# Side-chain swaps in an antibody Fv against IF-1

The target is bacterial translation initiation factor IF-1: MPRPPDLVDGVVVEPLPDGMFWVELENGVKVLAHVADRLRTHFPRLLAGDRVRVELAETDRSRGRIKEIRR

The starting Fv, numbered sequentially along each chain: VH: QVQLVQSGAEVKKPGASVKVSCKASGYTFTRTVMNWVRQATGQGLEWMGWMQPYNGVTGYAQKFQGRVTMTRNTSISTAYMELSSLRSEDTAVYYCARNPRRDYSRLGTGMGVWGQGTTVTVSS VL: QSVLTQPPSVSAAPGQKVTISCSGSSSNIGDQSVYWYQQLPGTAPKLLIYSNNKRPSGIPDRFSGSKSGTSATLGITGLQTGDEADYYCGTWDGSPSADYVFGGGTKLTVL

All structures and binding effects here are computed rather than measured.

## The CDR3 loops

The first mutant swaps VH Leu107 to Ile, which is predicted neither to help nor to hurt binding. Leucine rests against target Glu24, whereas isoleucine only grazes it, and backbone hydrogen bonds from VH Thr58 and Gly108 to the target disappear at no evident cost. The starting design remains the incumbent, our best so far.

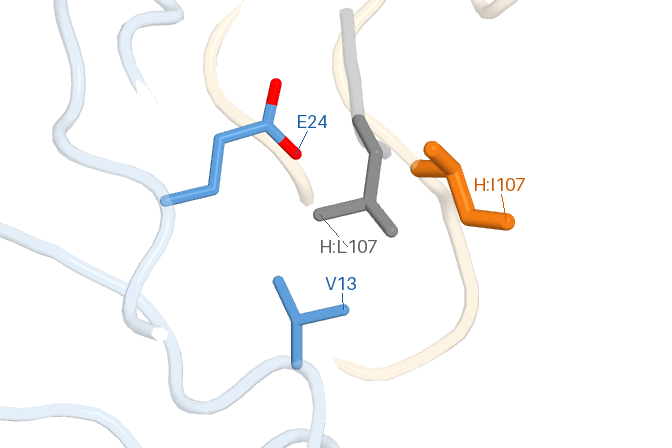
VH Leu107 to Ile near target Val13 and Glu24, with the old side chain gray, the new one orange and target residues blue. Only one of the repeated predictions is pictured each time, with dashes for its possible hydrogen bonds; the description keeps to bonds found in a majority of the models.

With VH Thr109 to Tyr, VL Trp92 to Leu and VL Ala98 to Lys, the Fv is predicted to bind more loosely. In the incumbent, VL Trp92 covers target Asn27 through Val29, VL Ala98 touches target Arg61, and VH Thr109 has no lasting partner. The mutant cannot be placed reliably, so its contacts are unknown.

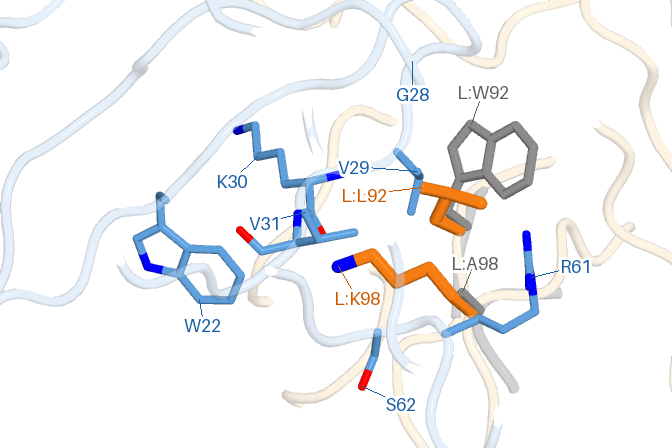
VL Ala98 to Lys and Trp92 to Leu, overlaid on the incumbent's pose near target Gly28, Val29, Arg61 and Ser62.

The affinity of the VH Leu107 to Trp mutant is estimated to be higher than the incumbent's. Leucine reaches only target Glu24, but the indole spreads across Gly10, Val11, Glu24 and Leu25 and hydrogen-bonds to the Glu24 backbone. A broad ring probably suits these strands better than either aliphatic side chain. Elsewhere, two hydrogen bonds go and one forms between VH Tyr104 and target Arg51. The swap is carried forward.

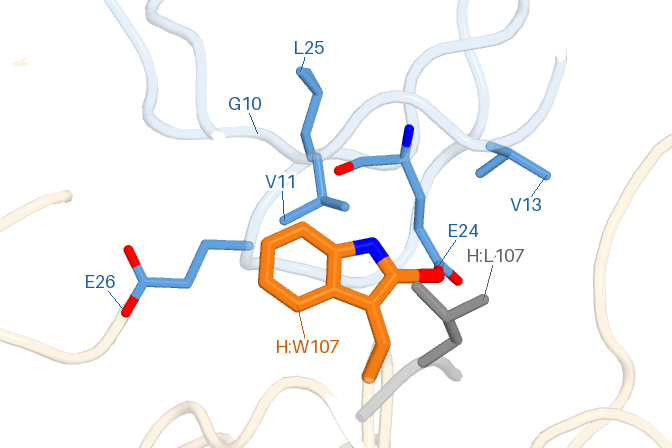
VH Leu107 to Trp beside target Gly10, Val11, Glu24 and Leu25.

Swap VL Trp92 to Leu alone, and the Fv is expected to bind far less readily. Tryptophan lies along target Asn27, Gly28 and Val29 and hydrogen-bonds to the Asn27 backbone. No dependable structure emerges for leucine, but its smaller surface and lack of a side-chain donor are plausible causes.

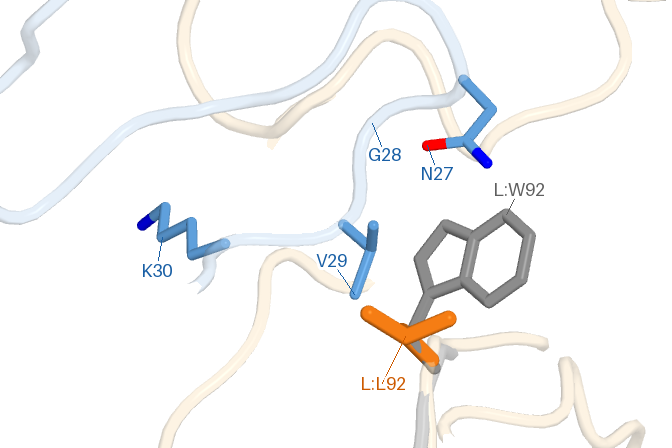
VL Trp92 to Leu, overlaid on the incumbent's pose near target Asn27 through Lys30.

## CDR-H2 and CDR-L3

When VH Gln52 to Lys, VH Asn55 to Phe and VL Trp92 to Asn come together, predicted binding goes down sharply. Both original VH amides hydrogen-bond to the backbone of target Leu7, so this mutant replaces them along with the indole at target Asn27. Its pose is uncertain, and the blame cannot be divided.

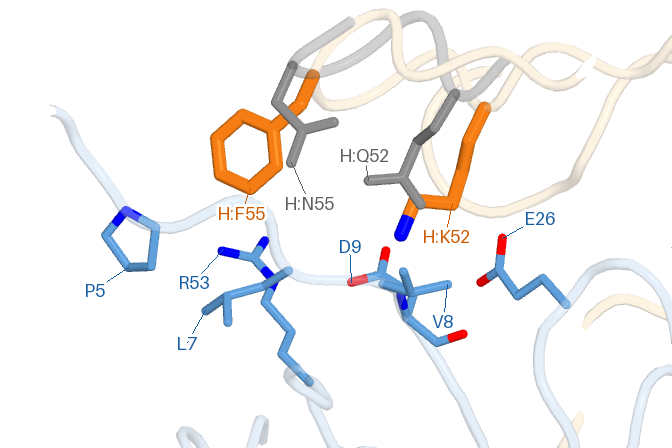
VH Gln52 to Lys and Asn55 to Phe near target Leu7, Val8 and Asp9.

The next mutant, VL Gly94 to Lys, is computed to hurt binding. The glycine backbone hydrogen-bonds to target Ser62. A long side chain may be hard to fit here, although there is no trustworthy pose to confirm it.

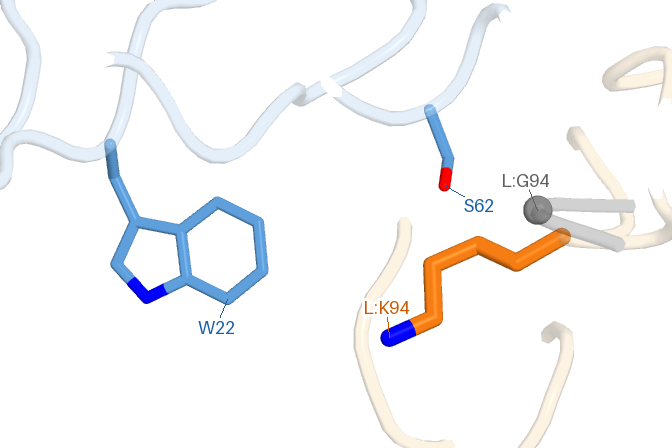
VL Gly94 to Lys near target Trp22 and Ser62.

## Around target Glu26

As for VH Arg102 to Lys, the modelled Fv binds much like the incumbent. Arginine touches target Asp9 and forms a salt bridge with Glu26, while lysine holds no steady contact. The bridge therefore seems dispensable, and the incumbent stays.

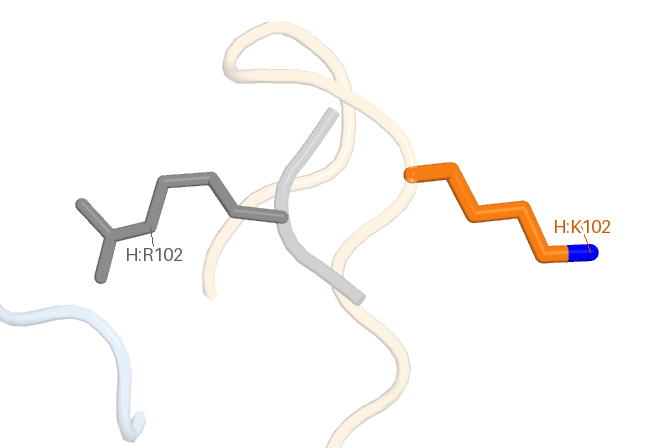
VH Arg102 to Lys, with the incumbent overlaid on the mutant's pose.

For VH Thr32 to Gly, estimated affinity is far higher than the incumbent's. Threonine only brushes target Glu26, whereas glycine hydrogen-bonds to it through the backbone. VH Arg101 also gains salt bridges to target Asp9 and Glu26, as VH Arg102 lets go of that glutamate. Removing a side chain probably lets the loops settle against this acidic patch. This mutant becomes the incumbent.

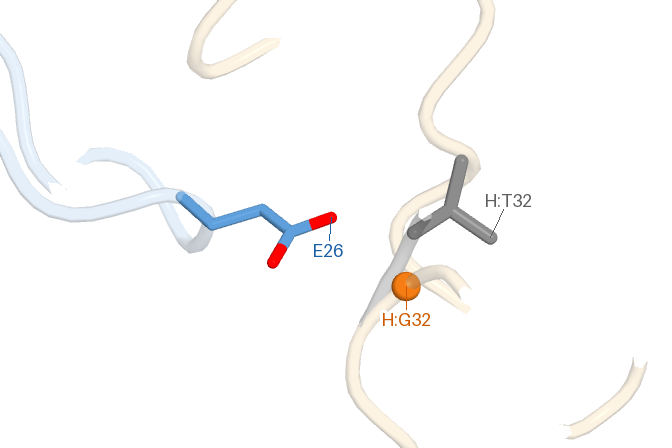
VH Thr32 to Gly beside target Glu26.

## The VL loops

Change VL Pro96 to Gly, and the Fv is expected to bind about as before. A backbone hydrogen bond to target Ser62 gives way to faint contact with Thr59 and Asp60, suggesting that neither that bond nor the rigid ring is essential. The incumbent is unchanged.

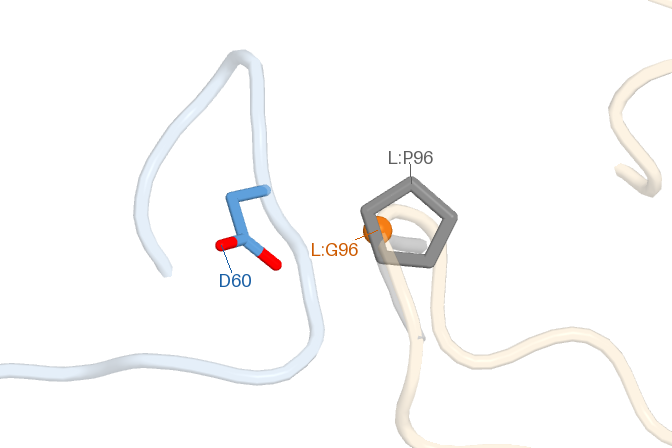
VL Pro96 to Gly near target Asp60.

With three VL swaps, Ser33 to Arg, Gly94 to Thr and Pro96 to Gly, predicted binding goes up. Serine hardly reaches target Glu24, but the longer, positive arginine lies against it and forms a salt bridge. VL positions 94 and 96 lose their backbone bonds to target Ser62, though the threonine now rests on it. VL Ser97 gains hydrogen bonds to target Arg61 and Ser62, and VL Asp31 gains one to target Lys30. The salt bridge is an attractive explanation, but no mutant isolates it. All three swaps are carried forward.

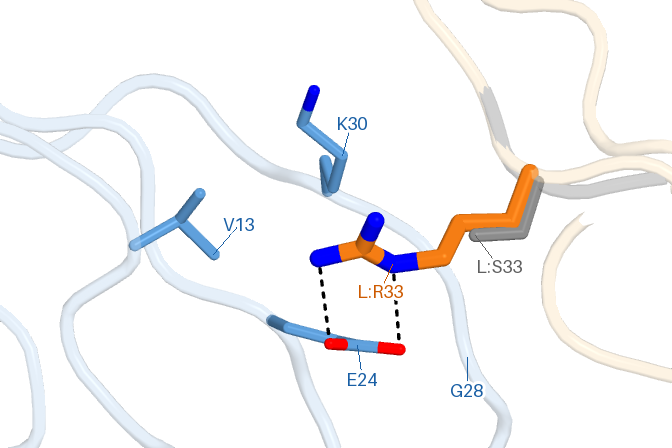
VL Ser33 to Arg near target Val13, Glu24, Gly28 and Lys30.

## The target's strands and the turn at Asn27

Together, VH Val57 to Ala, Tyr104 to Asp and Trp107 to Tyr are computed to hurt binding. Alanine keeps target Asp6 but loses Val8, and aspartate gives up the contacts with target Val11 and Arg51. VH Tyr107 offers a hydrogen bond to target Arg51 in place of the indole's broad footprint. Lost packing is the likely cause, with each swap's share unknown.

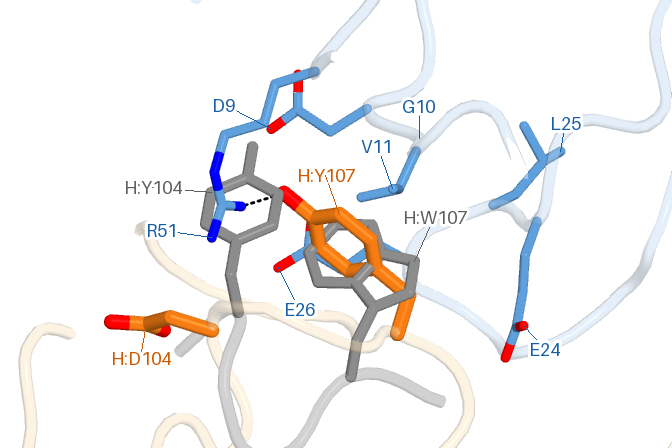
VH Trp107 to Tyr and Tyr104 to Asp near target Val11, Glu24, Leu25 and Arg51.

Given VH Gln52 to Asn, VL Tyr35 to His and VL Ala98 to Phe, the modelled Fv binds far more loosely. The shorter amide bonds to target Glu26 instead of the Leu7 backbone, histidine loses tyrosine's light touch on target Asn27 and Gly28, and phenylalanine adds contact with target Val29. The Fv shifts, and VH Gly32 and Asn55 lose their hydrogen bonds. The new contacts apparently cannot repay the disturbance.

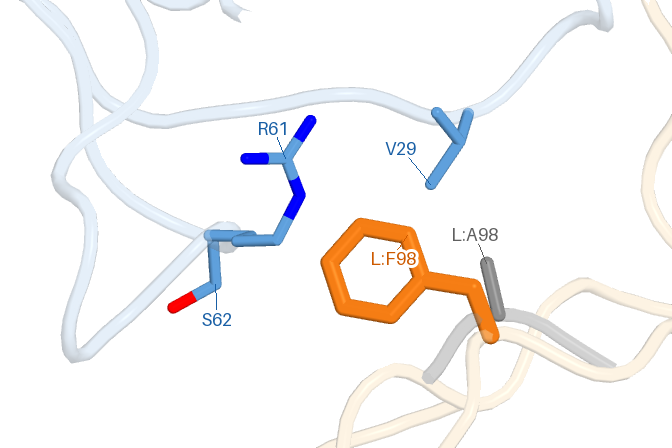
VL Ala98 to Phe near target Val29, Arg61 and Ser62, with the incumbent overlaid on the mutant's pose.

The VL Tyr35 to Arg mutant has a far lower estimated affinity than the incumbent. Tyrosine merely skims target Asn27 and Gly28, while arginine hydrogen-bonds to the Gly28 backbone. However, VH Trp107 loses its hold on target Glu24, and VH Asn99 leaves target Asn27. The long, charged side chain may unsettle neighbours that matter more than its own bond.

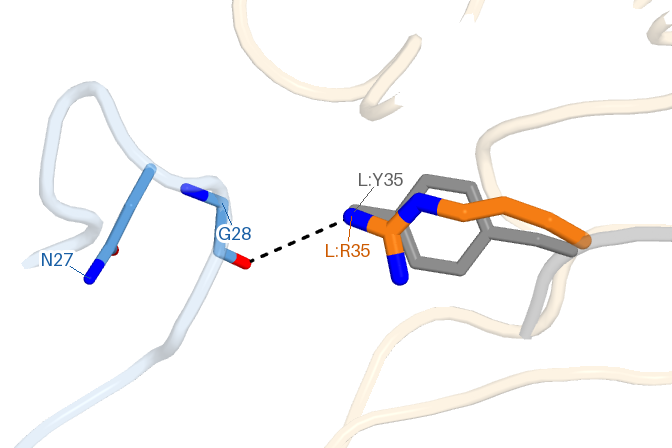
VL Tyr35 to Arg beside target Asn27 and Gly28.

## CDR-H1 and other loops

Swap VH Gly32 to Lys, and the Fv is expected to bind less readily. The backbone bond to target Glu26 disappears, and lysine scarcely meets that residue despite their opposite charges. VH Trp107 also loses its bond to target Glu24. As the threonine comparison suggests, room for a close approach seems to matter most here.

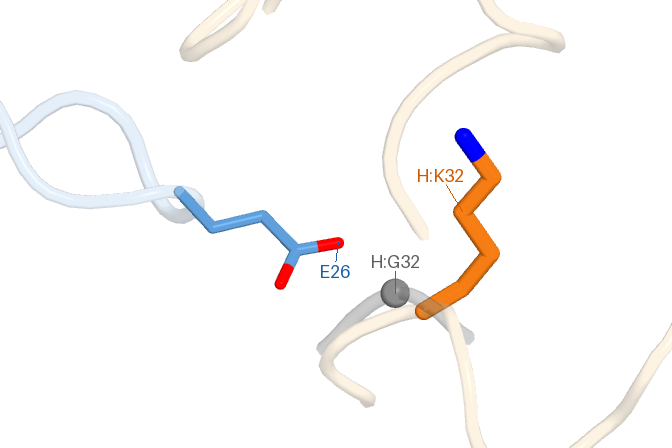
VH Gly32 to Lys beside target Glu26.

On combining VH Gly32 to Leu, VH Tyr104 to Phe and VL Arg33 to Leu, predicted binding falls steeply. VH Leu32 loses the bond to target Glu26, phenylalanine keeps target Val11 but not Arg51, and neutral VL Leu33 cannot form the salt bridge with target Glu24. Any of these losses could contribute.

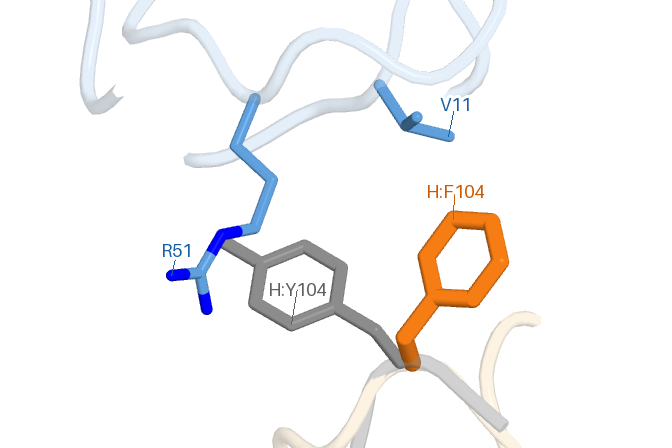
VH Tyr104 to Phe near target Val11 and Arg51.

## Back to CDR-L3 and CDR-H2

Evaluated alone, VL Trp92 to Ser is predicted to hurt binding badly. Serine still touches target Val29 and bonds to the Gly28 backbone, but the grip on Asn27 is gone. The Fv moves, and VH Thr58 loses its bond to target Arg61. Taken with the leucine mutant, this suggests that neither a small polar group nor an aliphatic one replaces the indole.

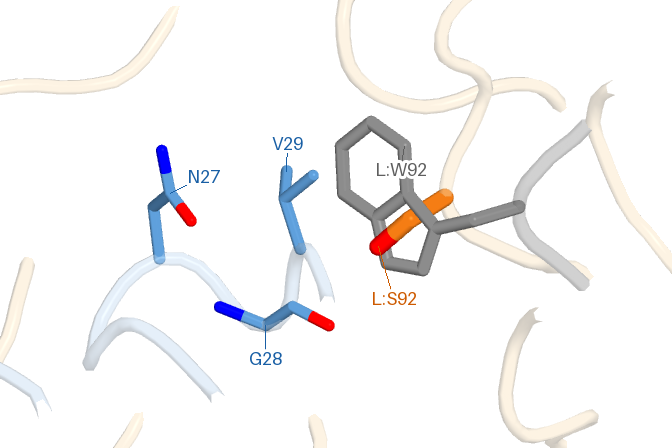
VL Trp92 to Ser beside target Asn27, Gly28 and Val29.

With VH Val57 to Glu, the modelled Fv binds much more loosely. Valine sits against target Asp6 and Val8, whereas glutamate finds no stable partner, perhaps because the aspartate repels it. Hydrogen bonds from VH Gln52 to target Leu7 and from VL Trp92 to target Asn27 also vanish.

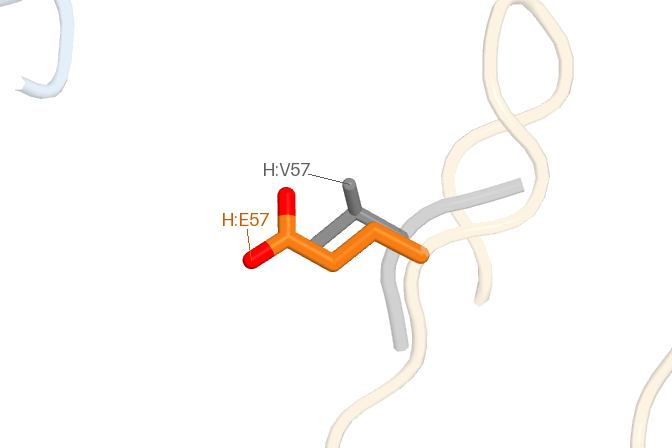
VH Val57 to Glu, with the incumbent overlaid on the mutant's pose.

For VL Thr94 to Tyr, affinity is estimated to be far below the incumbent's. Threonine's contact with target Ser62 is lost, the Fv repositions, and VL Ser97 no longer bonds to target Arg61 and Ser62. Together with the earlier lysine, this points to a site with little tolerance for bulk.

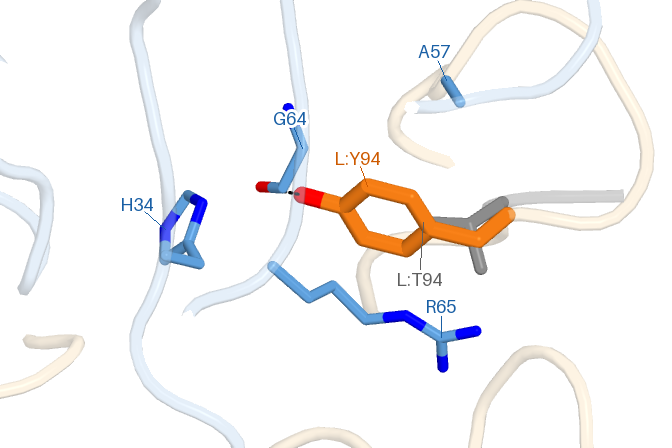
VL Thr94 to Tyr near target His34, Ala57, Gly64 and Arg65, with the incumbent overlaid on the mutant's pose.

## What the IF-1 surface favors

The best design carries VH Thr32 to Gly and Leu107 to Trp, plus VL Ser33 to Arg, Gly94 to Thr and Pro96 to Gly. It is predicted to bind far better than the start, and its interface is modelled with confidence.

Its sequence: VH: QVQLVQSGAEVKKPGASVKVSCKASGYTFTRGVMNWVRQATGQGLEWMGWMQPYNGVTGYAQKFQGRVTMTRNTSISTAYMELSSLRSEDTAVYYCARNPRRDYSRWGTGMGVWGQGTTVTVSS VL: QSVLTQPPSVSAAPGQKVTISCSGSSSNIGDQRVYWYQQLPGTAPKLLIYSNNKRPSGIPDRFSGSKSGTSATLGITGLQTGDEADYYCGTWDTSGSADYVFGGGTKLTVL

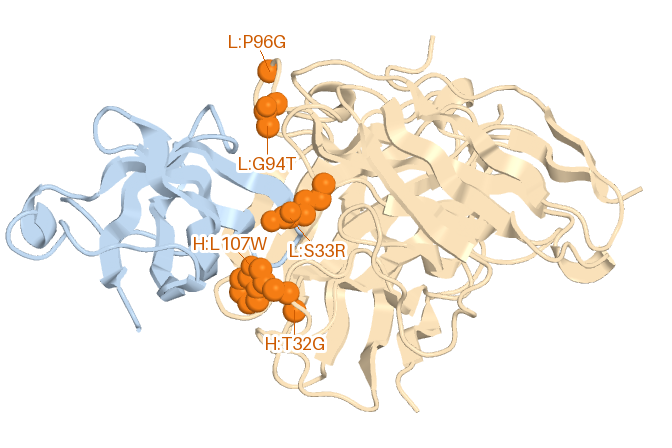
The whole final complex, with the target pale blue, the binder pale orange and side chains that differ from the start as orange spheres.

The predictions favor two tryptophans that combine broad packing with hydrogen bonds to the target backbone: VH Trp107 across target Asp9 to Val11 and Glu24 to Glu26, and VL Trp92 at target Asn27 and Val29. They also favor glycine at VH 32, whose backbone meets target Glu26, and valine at VH 57 against target Asp6 and Val8.

With support only from combined swaps, they favor a positive side chain at VL 33 facing target Glu24, the amides of VH Gln52 and Asn55 at the target Leu7 backbone, and tyrosine at VH 104 over target Val11 and Arg51. VH 102 and VL 96 tolerate the swaps tried.

The predictions disfavor a side chain at VH 32, negative charge at VH 57, arginine at VL 35, bulk at VL 94 and smaller replacements for either tryptophan.